Interviewer: The target is a Knr4/Smi1-like domain-containing protein, with this sequence: MELTNDLYQLLKETNGIEGEYGDFIWSASKIKTENMNMRNIADFKDLYMPFDCLLFFADGGDGDLFGYSILNGIVQRDDIYVWNHENDSRTWVAPSLEIFMEWWKSGKITI

The starting nanobody is: EVQLVESGGGLVQAGGSLRLSCVASGIGASLNFMAWYRQPPGNERDWVATIVRRGTSYADSVKGRFTVSRDNAKNTLYLQMNSLEPEDTATYYCWDFSKRIWGQGTLVTVSS

Computed backbone of the complex, before any changes:
Amino acid sequence: MELTNDLYQLLKETNGIEGEYGDFIWSASKIKTENMNMRNIADFKDLYMPFDCLLFFADGGDGDLFGYSILNGIVQRDDIYVWNHENDSRTWVAPSLEIFMEWWKSGKITI
Amino acid sequence: EVQLVESGGGLVQAGGSLRLSCVASGIGASLNFMAWYRQPPGNERDWVATIVRRGTSYADSVKGRFTVSRDNAKNTLYLQMNSLEPEDTATYYCWDFSKRIWGQGTLVTVSS
């Protein structure tokens, strides 16, 4: 999996950011591990559509995950989506990592 | 600060039944995104069942024999285990996907 330049630069500086109930922005190693888990885990079989379309990198603290969209096996856009665990929706939340972090911090993103 | 406590484990004969409970407590406790796992002696932890608001899912090895359910008034998650087999012997854990916490486990021993 290939990280966006913005996420790569953030991880070089901080390698993750903690939230209220654990990691908010995941470390590079956690991003790899969690995405492998979500793609290969049977625990959600028949409950959710496949997760191949998203590269998760952040946890909303309530079971919802944030990620970039994947097209043709790579991240091609800077837009950030949220996966909602209650209804399996995959909806746009921010146009870039910088704006995502700004809007999350200010409370503009509600999940 | 959310805690999960399992109970109901014990010794049971093959073909028997057992119901496990997992009580969630603490501020923010909920049962909306939960699972049961089990760890057979000397082995890795295996997935058993998941319950979310939209439905339930089961490992093939327990499908049709085990039923996960919840009672929100009691903040309790249940695992009803029927037609138990010796291969079901394990420590059973509940897991909260939202808070990313485990319970302490409850031992189930199925004798032939």
């Amino acid at each position: 999996m290939e990280l966006t330049n913005d996420l790569y630069q953030l991880l070089k500086e901080t390698n993750g950011i903690e939230g209220e109930y654990g990691d908010f922005i995941w470390s590079a190693s956690k991003i790899k591990t969690e995405n492998m888990n979500m793609r290969n885990i049977a625990d959600f079989k028949d409950l959710y559509m496949p997760f191949d379309c998203l590269l998760f990198f952040a946890d909303g603290g309530d079971g919802d995950l944030f990620g970039y969209s994947i097209l043709n096996g790579i991240v091609q856009r800077d837009d950030i989506y949220v996966w909602n665990h209650e209804n399996d929706s995959r909806t746009w939340v921010a146009p870039s990592l910088e704006i995502f972090m700004e809007w999350w911090k200010s409370g503009k993103i509600t999940i | 600060e959310v805690q999960l406590v399992e109970s109901g484990g014990g010794l049971v004969q093959a073909g028997g039944s057992l119901r496990l409970s997992c009580v969630a407590s603490g501020i923010g406790a909920s049962l909306n995104f939960m699972a049961w796992y089990r760890q057979p002696p000397g082995n890795e932890r295996d997935w058993v069942a998941t319950i979310v608001r939209r439905g339930t899912s089961y490992a093939d090895s327990v499908k049709g024999r085990f039923t996960v359910s919840r009672d929100n008034a009691k903040n309790t998650l249940y695992l009803q285990m029927n037609s138990l087999e010796p291969e079901d012997t394990a420590t059973y854990y509940c897991w909260d996907f939202s808070k990313r916490i485990w319970g302490q486990g409850t031992l189930v021993t199925v004798s032939s």

Designer: Every complex here is a model, so the structures and binding outcomes are predictions, not measurements.

Interviewer: Numbering sequentially along each chain, the first trial is Phe97 to Tyr in the binder's CDR3. What happens?

Designer: Phe97 rests against the target's Phe44. The substitution is predicted to improve binding greatly, and it becomes the baseline. Tyrosine keeps that contact and also lies against the target's Asp43, forming a hydrogen bond with it. The added hydroxyl probably lets one ring serve both an aromatic and an acidic neighbour, outweighing some contacts lost by the binder's Tyr37 and Thr50.

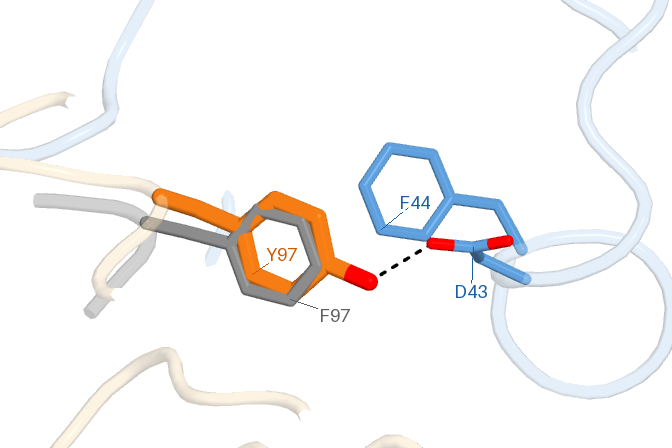
Phe97 to Tyr beside the target's Asp43 and Phe44, with the old side chain gray, the new one orange and target residues blue. The close-ups each come from a single predicted structure, whose polar contacts are dashed; some don't hold up in repeat predictions, and the text doesn't count them.

Interviewer: What about Phe33 to Trp, in CDR1?

Designer: Phe33 sits among the target's Phe44, Gly63, Trp83 and His85. With tryptophan, the nanobody is predicted to bind far more weakly. The model finds no reliable placement for it, so I can only suggest that the double ring is too bulky for this spot.

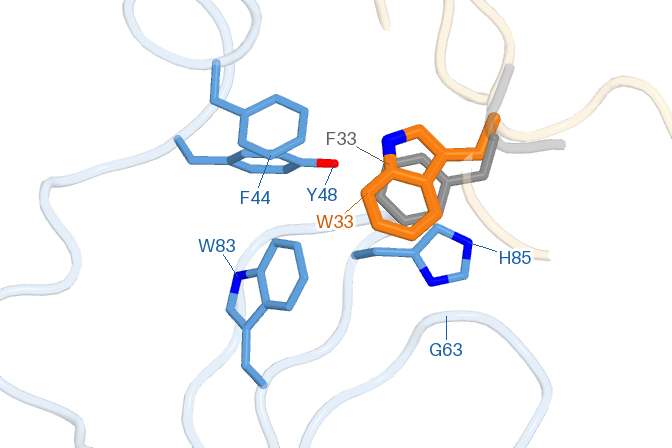
Phe33 to Trp, with the target's Phe44, Tyr48, Gly63, Trp83 and His85.

Interviewer: And Arg53 to Tyr, in CDR2?

Designer: Arg53 lies against the target's Glu86. This substitution is predicted to impair binding severely. Tyrosine still touches Glu86, but it is neutral, so the likely cost is the loss of a positive charge beside an acidic side chain.

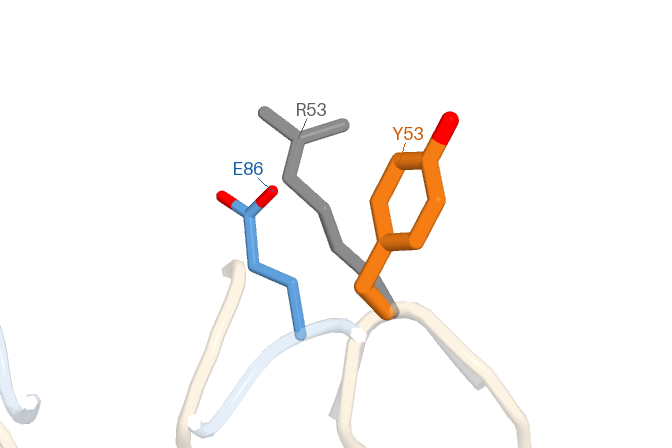
Arg53 to Tyr next to the target's Glu86.

Interviewer: How does Arg100 to Lys fare in CDR3?

Designer: Arg100 forms salt bridges with the target's Glu34 and Asp59. The lysine version is predicted to bind more tightly, so it joins Tyr97 in the baseline. Lys100 keeps the bridge to Asp59 and gives up the one to Glu34. The contacts alone don't explain the gain, though lysine's smaller charged tip may fit more easily.

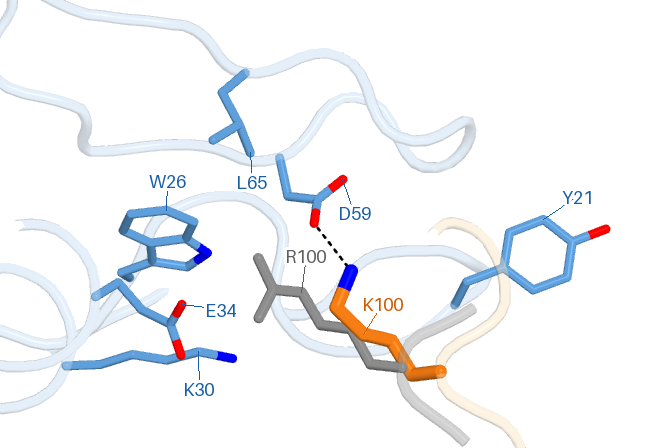
Arg100 to Lys amid the target's Tyr21, Trp26, Lys30, Glu34, Asp59 and Leu65.

Interviewer: What does Ser57 to Tyr do in CDR2?

Designer: Ser57 touches Leu47, in a helical stretch of the target. Tyrosine is predicted to impair binding sharply, and the complex no longer settles into a trustworthy arrangement. A large ring may not fit where serine approaches the helix.

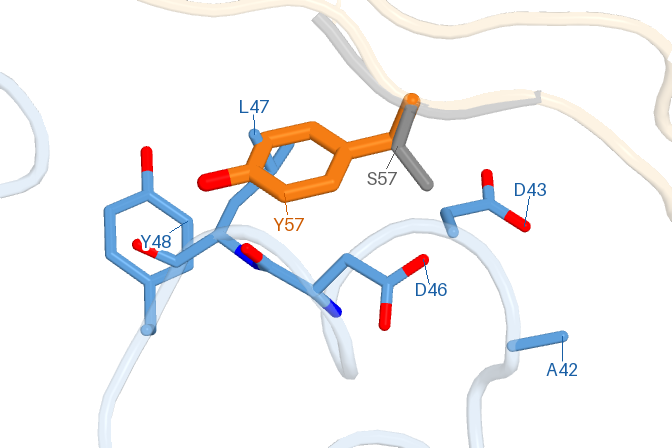
Ser57 to Tyr, laid onto the baseline's pose, near the target's Ala42, Asp43, Asp46, Leu47 and Tyr48.

Interviewer: Suppose the substitution is Ser57 to Glu.

Designer: Again we start from serine against the target's Leu47, and the variant is predicted to bind more weakly. Glutamate keeps that contact but brings its negative charge close to the target's Asp46. Repulsion probably adds to the difficulty of fitting a longer side chain.

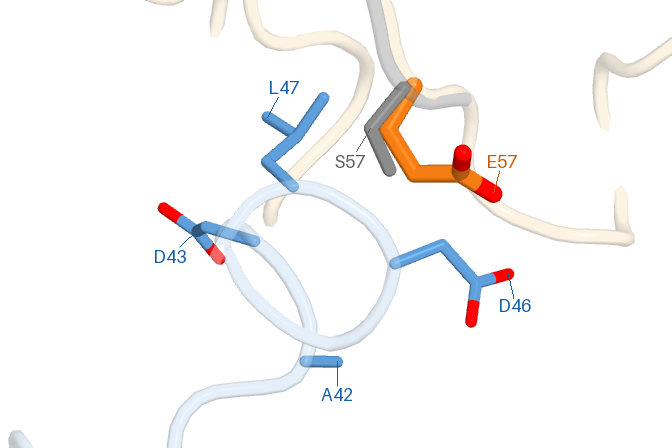
Ser57 to Glu, with the target's Ala42, Asp43, Asp46 and Leu47.

Interviewer: And Ser57 to Thr?

Designer: That adds just a methyl group to the serine touching the target's Leu47. It is predicted to impair binding, so serine stays. Threonine still meets Leu47, and contacts even appear elsewhere, including a salt bridge from the binder's Asp60 to the target's Lys45. These don't account for the loss. Perhaps even a small branch is awkward here.

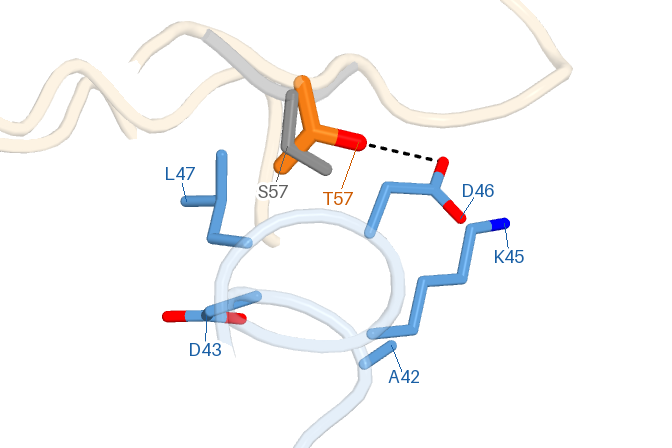
Ser57 to Thr alongside the target's Ala42, Asp43, Lys45, Asp46 and Leu47.

Interviewer: What comes of Thr50 to His, also in CDR2?

Designer: Thr50 is another neighbour of the target's Leu47. Histidine is predicted to impair binding heavily. It makes a hydrogen bond to the target's Tyr48, but with the nanobody docked differently. I infer that the ring doesn't suit the space threonine fills, and that the new bond is poor compensation.

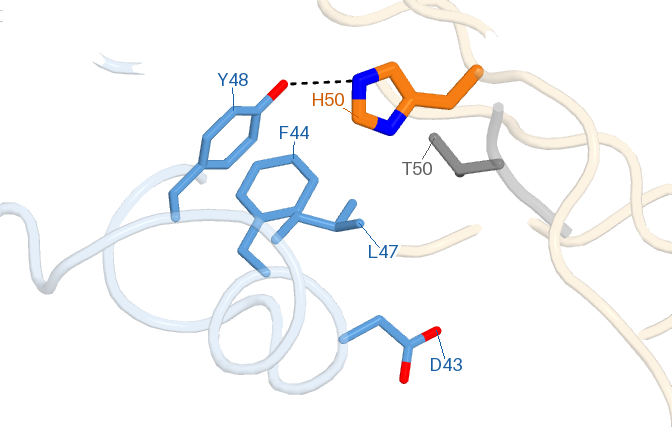
Thr50 to His, with the target's Asp43, Phe44, Leu47 and Tyr48.

Interviewer: Take Phe33 to Tyr. What is the prediction?

Designer: In this baseline, Phe33 contacts the target's Phe44, Gly63 and His85. The tyrosine variant is predicted to bind much more weakly. The nanobody adopts another orientation, in which Tyr33 hydrogen-bonds to the target's Glu34 and lies along Asn37, Met38, Ile41 and Phe44. The original site may lack room or a partner for the hydroxyl, whereas the same addition at position 97 finds the target's Asp43.

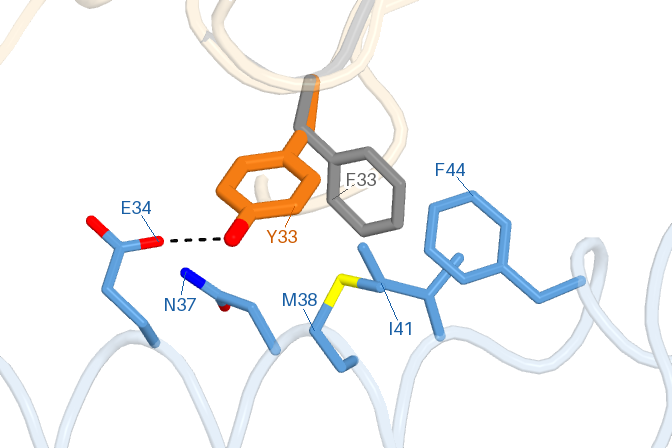
Phe33 to Tyr, with the old binder laid onto the new pose, near the target's Glu34, Asn37, Met38, Ile41 and Phe44.

Interviewer: How about Ser98 to Ala, in CDR3?

Designer: Ser98 leans on Asp62, in a target loop, and hydrogen-bonds to its backbone. Alanine is predicted to improve binding and is carried forward with Tyr97 and Lys100. It still touches Asp62, without the hydrogen bond, while the binder's Phe33 picks up the target's Trp83 and the binder's Val52 reaches the target's Tyr48. Removing the hydroxyl may let the surfaces settle together better. A hydrogen bond can be worth little when forming it means giving up bonds to water.

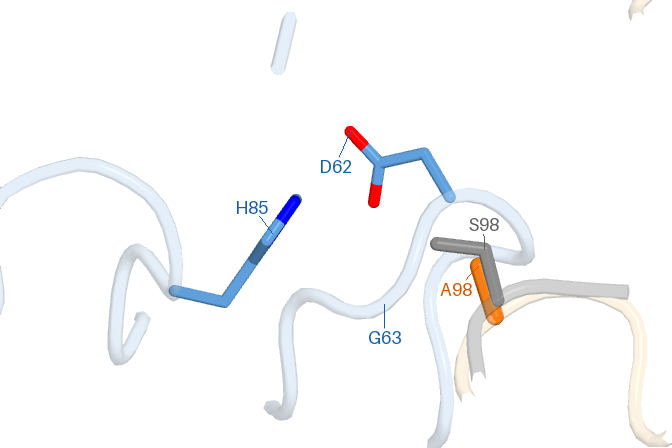
Ser98 to Ala beside the target's Asp62, Gly63 and His85.

Interviewer: What happens with Ser57 to Trp?

Designer: Ser57 now hydrogen-bonds to the backbone of the target's Asp43 as well as touching Leu47. The substitution is predicted to impair binding greatly, and no dependable complex emerges. Every replacement tried here is larger than serine, and the aromatic ones fare worst, which suggests that space is tight.

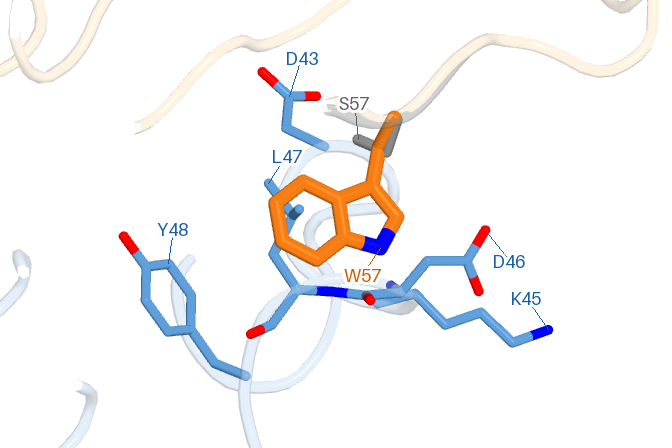
Ser57 to Trp, laid onto the baseline's pose, with the target's Asp43, Lys45, Asp46, Leu47 and Tyr48.

Interviewer: And Arg53 to Leu?

Designer: In the current baseline, Arg53 lies against the target's Glu86 and forms a salt bridge with it. With leucine, the design is predicted to bind far more weakly. The nanobody shifts, taking Leu53 to the target's Trp26, Glu34 and Leu65. The binder's Val52 loses its contact with the target's Tyr48, and Ser57 loses its hydrogen bond. Like the tyrosine result, this suggests that a positive charge near Glu86 helps hold CDR2 in place.

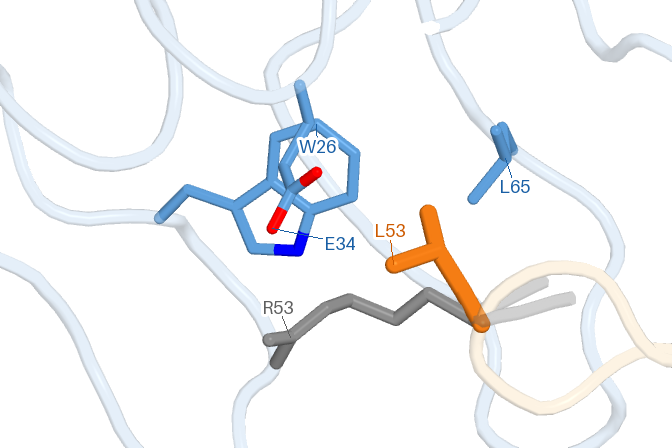
Arg53 to Leu, with the old binder laid onto the new pose, near the target's Trp26, Glu34 and Leu65.

Interviewer: Where does Tyr97 to Met lead?

Designer: Tyr97 covers the target's Asp43 and Phe44 and hydrogen-bonds to Asp43. Methionine is predicted to impair binding severely, leaving the nanobody's position uncertain. It has neither the flat ring nor the hydroxyl. The comparison with phenylalanine supports a role for the hydroxyl, but this trial can't separate the two losses.

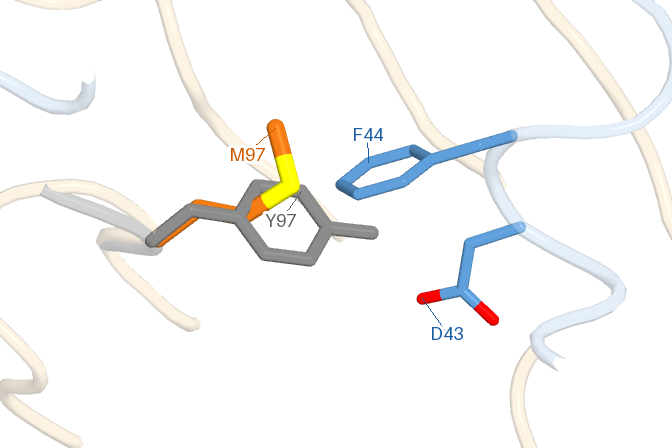
Tyr97 to Met, laid onto the baseline's pose, beside the target's Asp43 and Phe44.

Interviewer: What does Phe33 to Trp do now that the baseline includes Ala98 and Lys100?

Designer: Phe33 is surrounded by the target's Phe44, Gly63, Trp83 and His85. Once more, the tryptophan variant is predicted to bind much more weakly. This time it has a defined position, keeping those neighbours and adding a hydrogen bond to the target's Tyr48. However, the binder's Val52 and Arg54 both lose touch with Tyr48, and Arg54 loses its hydrogen bond to the backbone of the target's Asn87. The larger ring seems to fit only at the expense of CDR2.

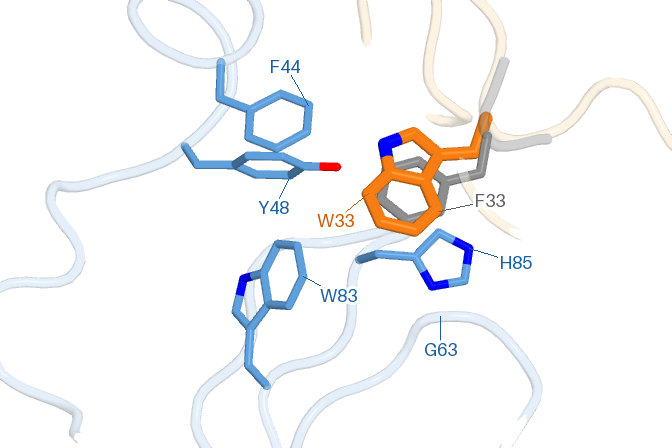
Phe33 to Trp among the target's Phe44, Tyr48, Gly63, Trp83 and His85.

Interviewer: And Phe33 to Leu?

Designer: Replacing the ring at that same site is predicted to impair binding, though less drastically. Leucine reaches the target's Phe44 and His85 but not Gly63 or Trp83, and the binder's Ser57 loses its hydrogen bond. Leucine probably underfills a space that tyrosine and tryptophan overfill.

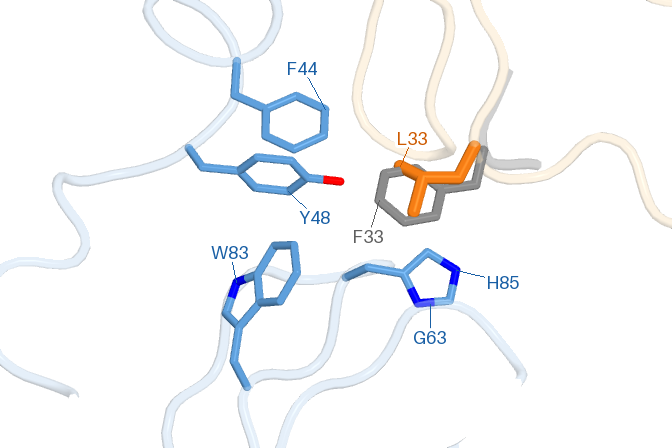
Phe33 to Leu, with the target's Phe44, Tyr48, Gly63, Trp83 and His85.

Interviewer: What about Thr56 to Glu, in CDR2?

Designer: Thr56 only grazes the target's Leu47. The substitution is predicted to leave binding essentially unchanged, so the baseline keeps threonine. Glutamate makes the same glancing contact, and the position is probably too peripheral for the new charge to matter much.

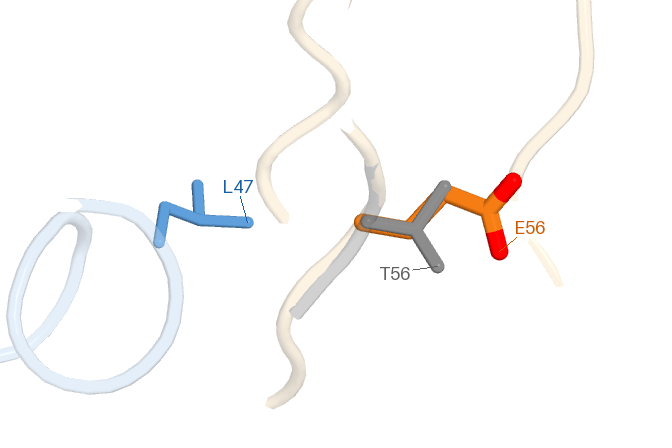
Thr56 to Glu near the target's Leu47.

Interviewer: Which design comes out best overall?

Designer: The one combining Phe97 to Tyr, Ser98 to Ala and Arg100 to Lys, all in CDR3. Its interface is modelled with confidence, and it is predicted to bind far more tightly than the starting nanobody.

Its sequence is: EVQLVESGGGLVQAGGSLRLSCVASGIGASLNFMAWYRQPPGNERDWVATIVRRGTSYADSVKGRFTVSRDNAKNTLYLQMNSLEPEDTATYYCWDYAKKIWGQGTLVTVSS

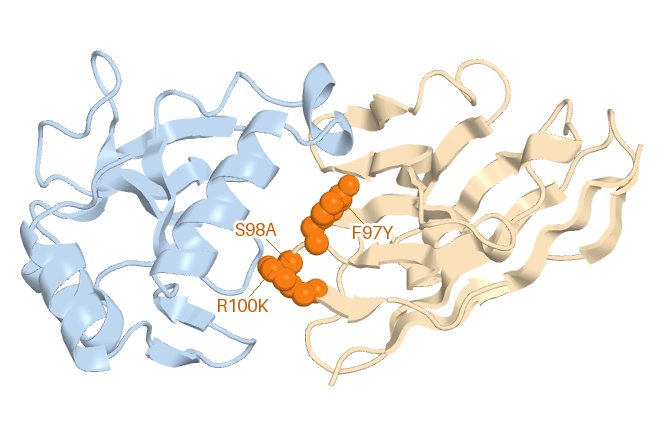
The whole final complex, with the target pale blue, the binder pale orange and the side chains that differ from the start as orange spheres.

Interviewer: So what does this target want from a binder?

Designer: The predictions favor closely fitted aromatic rings around the target's Phe44. Binder position 97 does best with tyrosine, whose hydroxyl reaches the target's Asp43. Position 33 does best with phenylalanine, which fills the site lined by the target's Gly63, Trp83 and His85.

They also favor positive charges facing the target's acidic residues, with Arg53 at Glu86 and Lys100 at Asp59. Small side chains suit the close approaches: Ala98 at the target's Asp62, and Thr50 and Ser57 at its Leu47. The binder's Tyr37, Trp47, Val52, Arg54 and Lys99 also contact the target, but no trial varies them.

The predictions argue against enlarging positions 50 or 57, putting an acid beside the target's Asp46, neutralizing position 53, or swapping out the rings of Phe33 and Tyr97. They favor a new hydrogen bond where it fits the existing arrangement, but not where it displaces neighbouring contacts or comes with a reoriented binder.